User: The target is a metalloendopeptidase from Ancylostoma: MFRCKSSIGRLPSGNQLQLEASREGTCVIKRIVIHELMHIIGIGHEHSRQDRDKYVKIHWENIEEGRRDYFEKDYNADTYGIPYNFYSIMHFAKNTFAKDNAITIETIEKKYQDIIGKQELPTKDDYRKICLMYGCEKCAAENMEK

The starting design is a 72-residue minibinder: QPYKISKERMEKIIKKLIKALKEMEEEDDDDDDDEEAIEFLKQMLELLKEIAKKNGINLDHYEASIEALLNQ

Co-folded model of the target and the binder:
Amino acid sequence: MFRCKSSIGRLPSGNQLQLEASREGTCVIKRIVIHELMHIIGIGHEHSRQDRDKYVKIHWENIEEGRRDYFEKDYNADTYGIPYNFYSIMHFAKNTFAKDNAITIETIEKKYQDIIGKQELPTKDDYRKICLMYGCEKCAAENMEK
Amino acid sequence: QPYKISKERMEKIIKKLIKALKEMEEEDDDDDDDEEAIEFLKQMLELLKEIAKKNGINLDHYEASIEALLNQ
């Protein structure tokens, strides 16, 4: 599992050192591990919500060839009444799958532009969505509020 | 309607979660971000035990590993 490539940890941007620290071994980076677990559990990307157009604009022209499917809405996903979460560990960054150094996801409120896709930890609402999906009793417990 | 998870999918999640917890706990214990991630994964493990019970999924094969990770 920890046989990891360092290719992502050497980005030319100013985030290079932070990404390398959090991606020491591509398989071990805590954000990626949690993100993958969320997918296996059944949680999709936040920007694929049906209401995403109220919050973000997708720049389709800037997306790498063959990657557009990652930006399509998931019409079968339930939001469970949880508001759009710019801090979700399931949200793409502004330049995910971008051609060159372009932007693929622009937030309508500019204050979120450099927030999306940078979280290392799940939020309370990420956890709450899982709990609601499976109808767990912990949804009513105080631990759900973290 | 709550999602009904198969035994195979539950076991895949449990294996990945146990492995992730073991690897994170072997890192430097003073990292605040790691501690919060570990706590989240432990909460997930507790949640998955509840889901397994509701779905009649037997996790006995993993019980020793689960108990060790949750009782630290």

Where do they meet?

Model: Every structure and binding verdict here is computed, not measured. The binder's two helices cover a largely hydrophobic patch. The first lies against target L37, I40 and I41, and the second against target I34, Y127 and I130. The binder's opening loop meets target M133 and Y134, while binder D34 forms a salt bridge with target K30.

User: Binder P2, in that loop, rests on target Y134. Does P2Y reduce predicted affinity?

Model: No, it leaves it about as is. The tyrosine also reaches target G135, and binder R9 settles against target I40, with no evident benefit. The starting design remains the current lead.

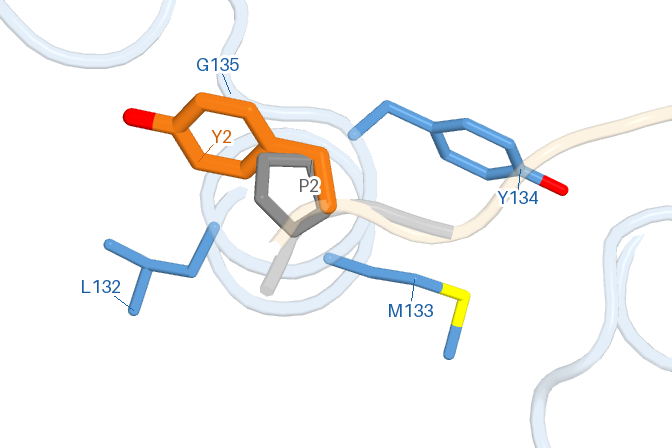
P2Y beside target M133, Y134 and G135, with the old side chain gray, the new one orange and target residues blue. Here and below, any dashes link polar atoms that lie close in one sampled model; the discussion ignores those that don't recur across predictions.

User: In the first helix, I13 touches target I40 and I41, while K19 has no steady partner. With I13T and K19Y, would binding get stronger?

Model: No, predicted binding would stay about the same. Threonine keeps only the contact with target I40, and the tyrosine finds no lasting one. Isoleucine's full bulk seems unnecessary, but neither replacement is kept.

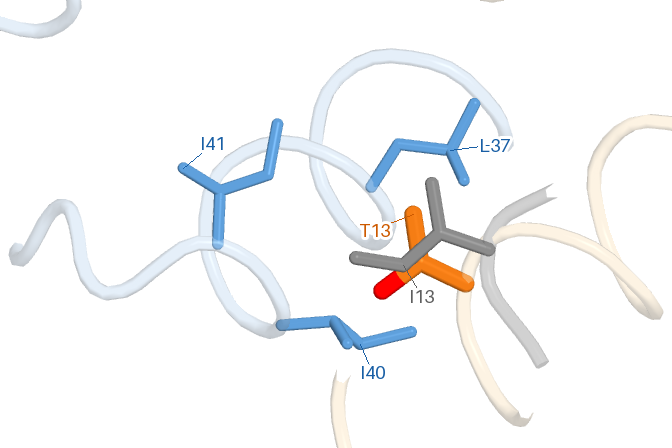
I13T beside target L37, I40 and I41.

User: M24 in the first helix touches target K30, and Q43 in the second touches target Y127. Is the variant with M24F and Q43M a gain or a loss?

Model: A predicted gain, and it becomes the current lead. Both contacts persist, while F24 adds target V33 and M43 adds target M144. Broader hydrophobic packing may explain it, though neither replacement can be credited alone.

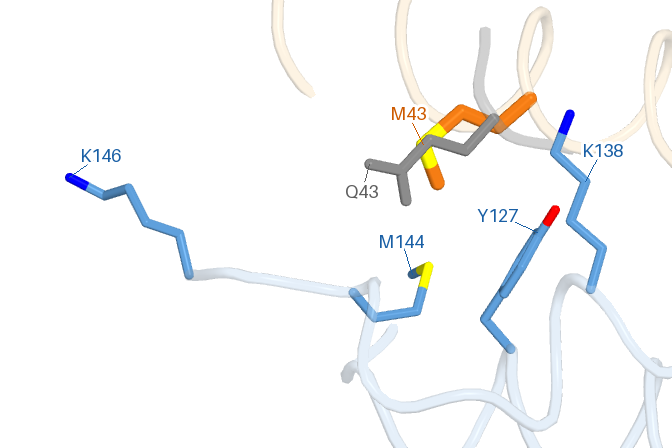
Q43M with target Y127, K138, M144 and K146.

User: Back to I13, which lies against target I40 and I41. Is I13A likely to strengthen binding?

Model: Yes, the prediction favors it, and I13A joins the current lead. Alanine only grazes target L37, I40 and I41, but its neighbors gain contacts: binder R9 hydrogen-bonds to the backbone of target H39, binder K12 meets target I40, and binder K16 rests against target E36. A smaller side chain probably lets the helix seat better.

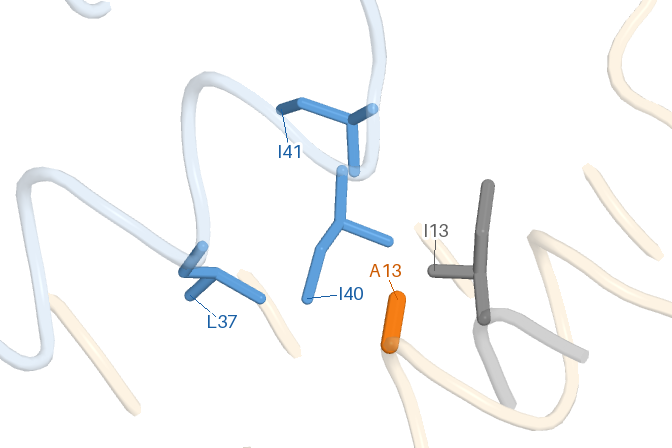
I13A beside target L37, I40 and I41.

User: A13 now skims that patch, and binder loop residue E27 forms a salt bridge with target K30. Choose one label for A13E with E27W: beneficial, detrimental or neutral.

Model: Detrimental, by a large predicted margin, so both are dropped. No reliable bound arrangement emerges, leaving no new contacts to read. A charge facing hydrophobic residues, the lost salt bridge or tryptophan's bulk could each contribute.

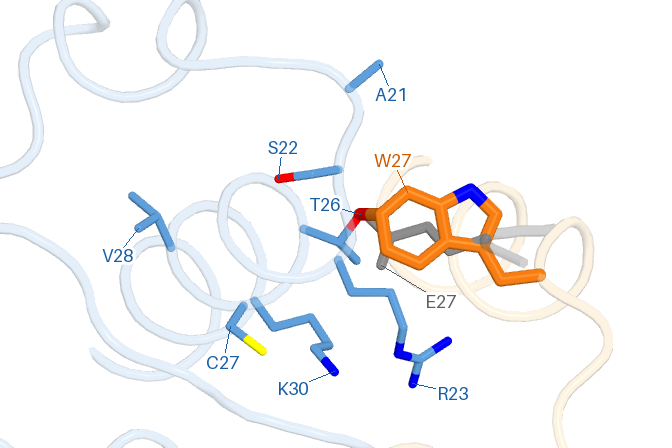
E27W with target residues including T26, V28 and K30.

User: Binder F24 touches target V28, K30 and V33. Does F24L reduce affinity?

Model: No, computed affinity hardly moves. Leucine retains only target K30, and binder D34 and K54 lose some contact too. The aromatic ring appears dispensable, although the current lead keeps it.

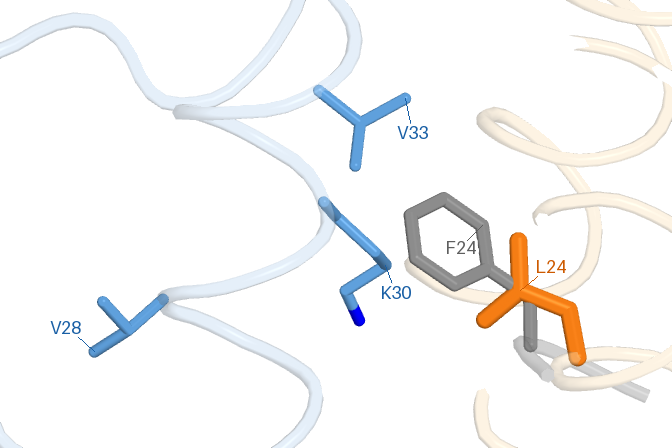
F24L beside target V28, K30 and V33.

User: L47, in the second helix, sits against target Y127, I130, C136 and C139. If the binder carried L47A, would binding get stronger?

Model: No, it is expected to stay about the same, and L47 stays. Alanine just brushes target Y127 and C136, and binder I51 loses target C136. Meanwhile, binder M44 trades target I130 for M38, and binder K16 gains target L37. This repacking may offset the lost bulk.

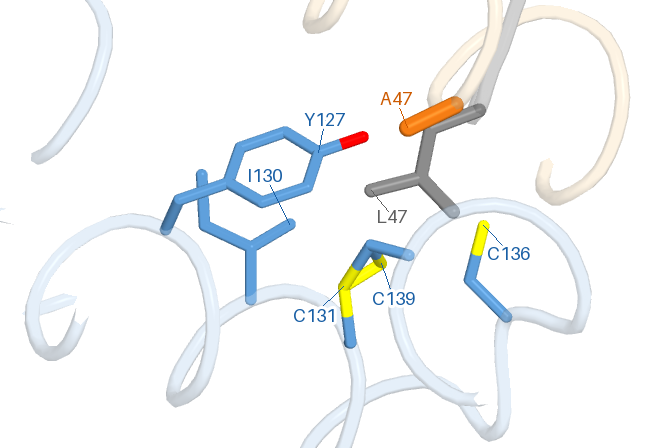
L47A with target Y127, I130, C131, C136 and C139.

User: Further along that helix, E50 touches target C136, and I51 touches target Y134 and C136. Is E50I with I51V a gain or a loss?

Model: Seemingly neither; the prediction is a wash, and the current lead stands. I50 has no steady partner and V51 keeps only target Y134. Binder K54 loses a hydrogen bond, but binder K16 gains a salt bridge with target E36 and contact with target L37, perhaps compensating.

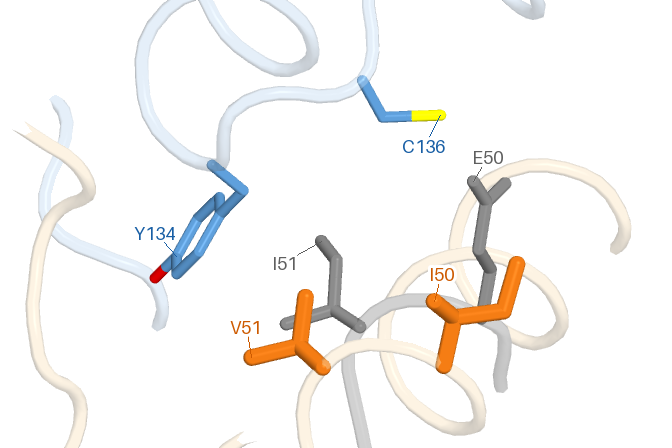
E50I and I51V beside target Y134 and C136.

User: Binder A13 lightly contacts target L37, I40 and I41, while binder I51 leans on target Y134 and C136. Is A13M with I51T likely to strengthen binding?

Model: No, it is predicted to weaken it greatly, and neither is kept. M13 presses on target I40 and I41, and T51 retains target Y134, but the binder shifts. Its P2 and K12 lose their packing, and its R9 loses the bond to target H39. Methionine may undo the seating that alanine allowed, though polar threonine at a hydrophobic contact could also be responsible.

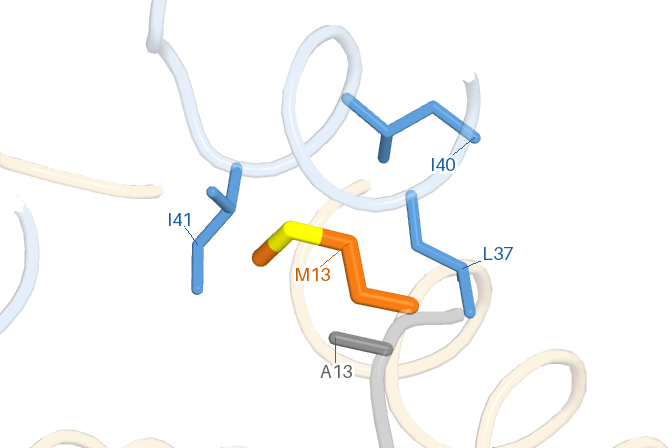
A13M beside target L37, I40 and I41.

User: Binder P2 meets target Y134, and binder F24 meets target V28, K30 and V33. Which label fits P2Y and F24L together: beneficial, detrimental or neutral?

Model: Neutral in the prediction, as each is alone. Y2 touches target Y134 and G135, while L24 touches target T26 and K30. Both positions seem tolerant, and the current lead is unchanged.

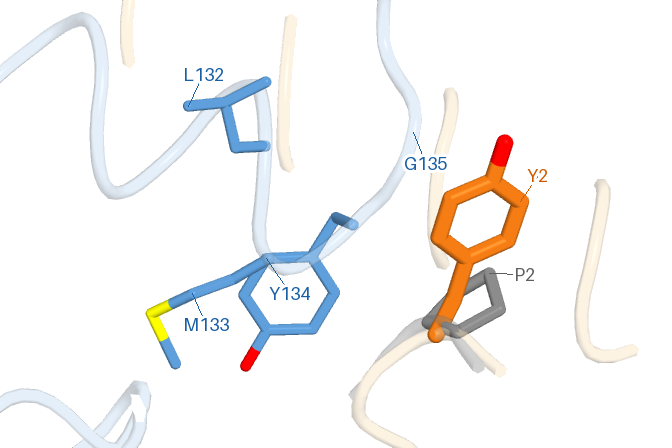
P2Y with target L132, M133, Y134 and G135.

User: K12 in the first helix rests on target I40, and D33 in the second grazes target E120 and L121. Does K12L with D33S reduce affinity?

Model: No, modelled affinity stays about level, and neither is adopted. Leucine keeps target I40, plausibly doing the job of lysine's hydrocarbon stem. Serine meets target C4, and binder K16 gains a salt bridge with target E36.

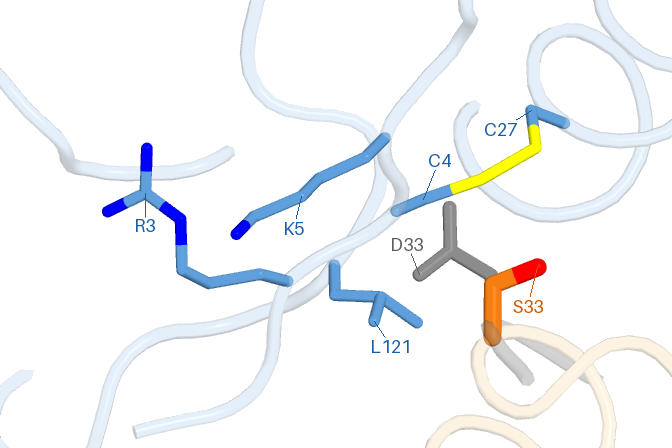
D33S, with the old binder overlaid on the new pose, near target R3, C4, K5 and L121.

User: In the second helix, D34 touches target K30 and forms a salt bridge with it, while K54 hydrogen-bonds to the backbone of target Y134 and G135. With D34N and K54R, would binding get stronger?

Model: Yes, it is predicted to get stronger, and both enter the current lead. N34 stays against target K30, with a hydrogen bond replacing the salt bridge, and R54 bonds to the same backbone as before. Arginine's guanidinium group may offer better geometry, but these similar contacts don't reveal which replacement helps.

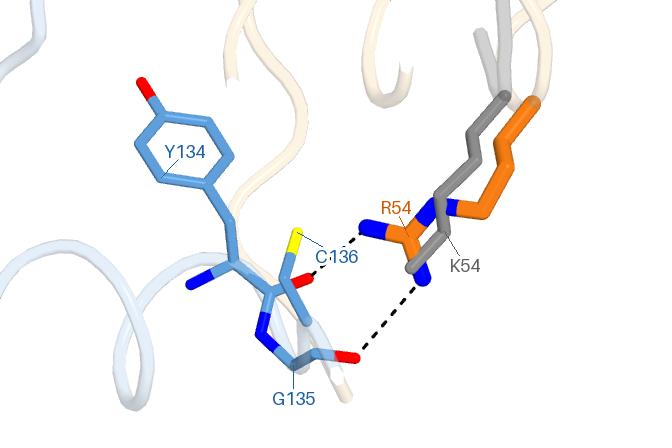
K54R beside target Y134, G135 and C136.

User: Y3, in the opening loop, lies against target M133 and Y134 and shares a backbone-to-backbone hydrogen bond with M133. Is Y3P a gain or a loss?

Model: A predicted loss, so Y3 stays. Proline still touches target M133 but loses the hydrogen bond and the contact with target Y134. It has no backbone NH, restricts the loop's shape and lacks an aromatic ring, any of which could matter here.

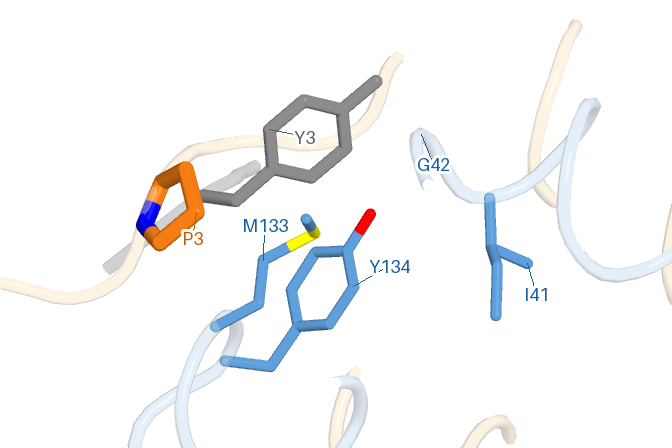
Y3P with target I41, G42, M133 and Y134.

User: In the first helix, R9 hydrogen-bonds to the backbone of target H39 and I40, while E23 makes no lasting contact. Is R9K with E23K likely to strengthen binding?

Model: No, it is predicted to be neutral, and neither is carried forward. K9 loses those bonds and only brushes target I40, while K23 remains unengaged. The contacts don't explain why this costs so little.

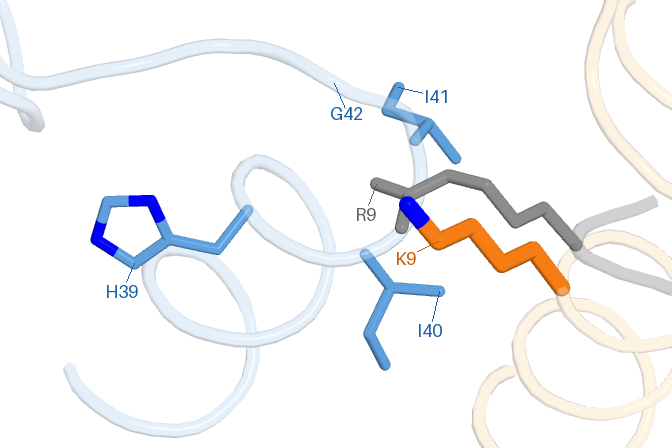
R9K beside target H39, I40, I41 and G42.

User: Take R9K alone, starting from the same backbone bonds. Is it beneficial, detrimental or neutral?

Model: Neutral again, as computed, and the current lead keeps R9. Lysine once more scarcely reaches target I40. This suggests that E23K is not masking a penalty, and that arginine's bonds add little overall, perhaps because water can satisfy the same groups.

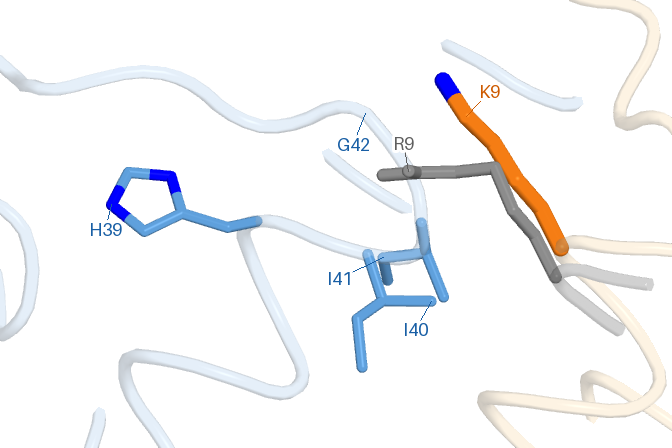
R9K with target residues H39 through G42.

User: Binder I51 contacts target Y134 and C136. Does I51W reduce affinity?

Model: No, expected affinity is much the same, and I51 stays. Tryptophan keeps only target Y134, which gains binder L48 as a partner and loses binder P2. Binder Y3 and L47 also reach target G42 and C131, respectively. The surroundings seem able to adjust to a large ring.

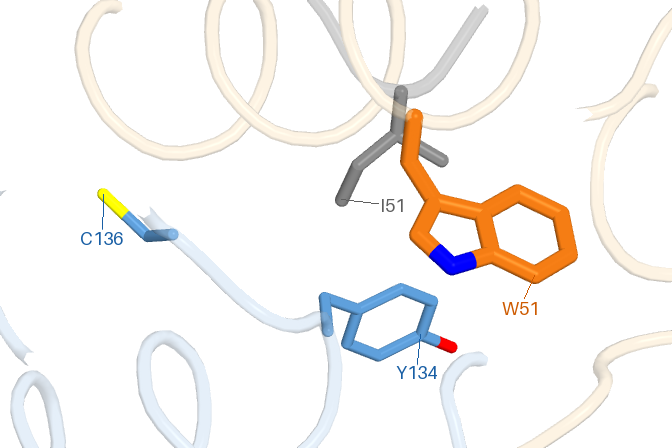
I51W beside target Y134 and C136.

User: F40, in the second helix, nestles against target I34, P122 and Y127. If the binder carried F40I, would binding get stronger?

Model: No, predicted binding would weaken sharply instead, so F40 is retained. Isoleucine touches target L121 and P122 but misses target I34 and Y127, and binder F24 loses target V33. The shorter, branched side chain probably cannot span the space that the ring fills.

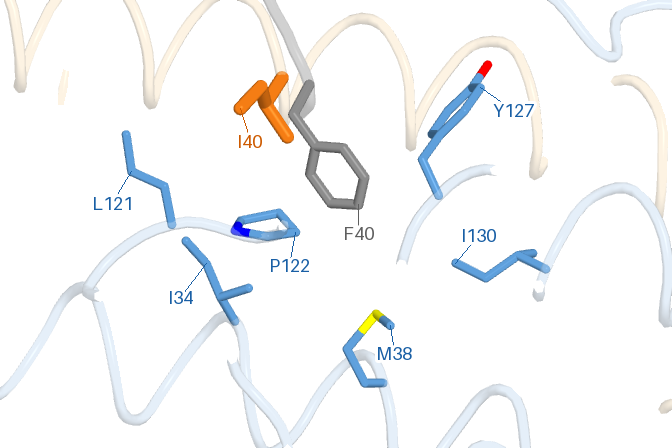
F40I with target I34, L121, P122 and Y127.

User: Which design comes out best overall?

Model: The one carrying I13A, M24F, D34N, Q43M and K54R. It has a confidently modelled interface and is predicted to bind far better than the start.

Its sequence is: QPYKISKERMEKAIKKLIKALKEFEEEDDDDDDNEEAIEFLKMMLELLKEIAKRNGINLDHYEASIEALLNQ

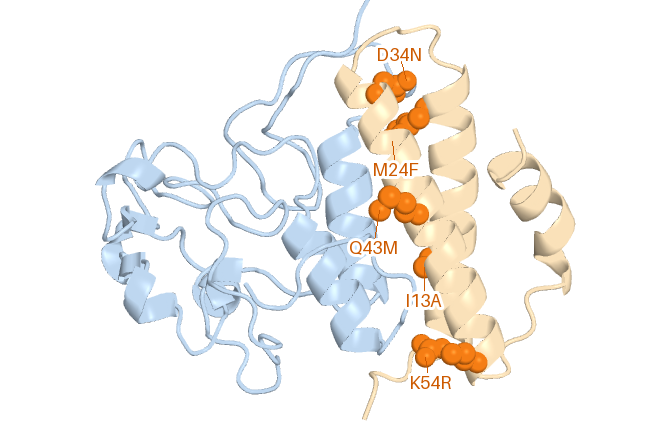
The whole final complex, with the target pale blue, the binder pale orange and side chains that differ from the start as orange spheres.

User: What does this target want from a binder?

Model: The predictions most clearly favor phenylalanine at binder position 40, spanning target I34, P122 and Y127; tyrosine at position 3, with its backbone bonded to target M133; and a small alanine at position 13, facing target L37, I40 and I41.

They also favor two binder pairs whose members cannot be credited separately: hydrophobic residues at 24 and 43, near target K30 and Y127, and asparagine at 34 with arginine at 54, hydrogen-bonding to target K30 and the backbone of target Y134 and G135. Binder positions 2, 9, 47 and 51 touch the target yet tolerate some change, so a visible contact need not be an essential one.

The predictions argue against proline at 3 and isoleucine at 40. They also suggest avoiding long or charged side chains at 13, though both variants behind that warning carry a second replacement.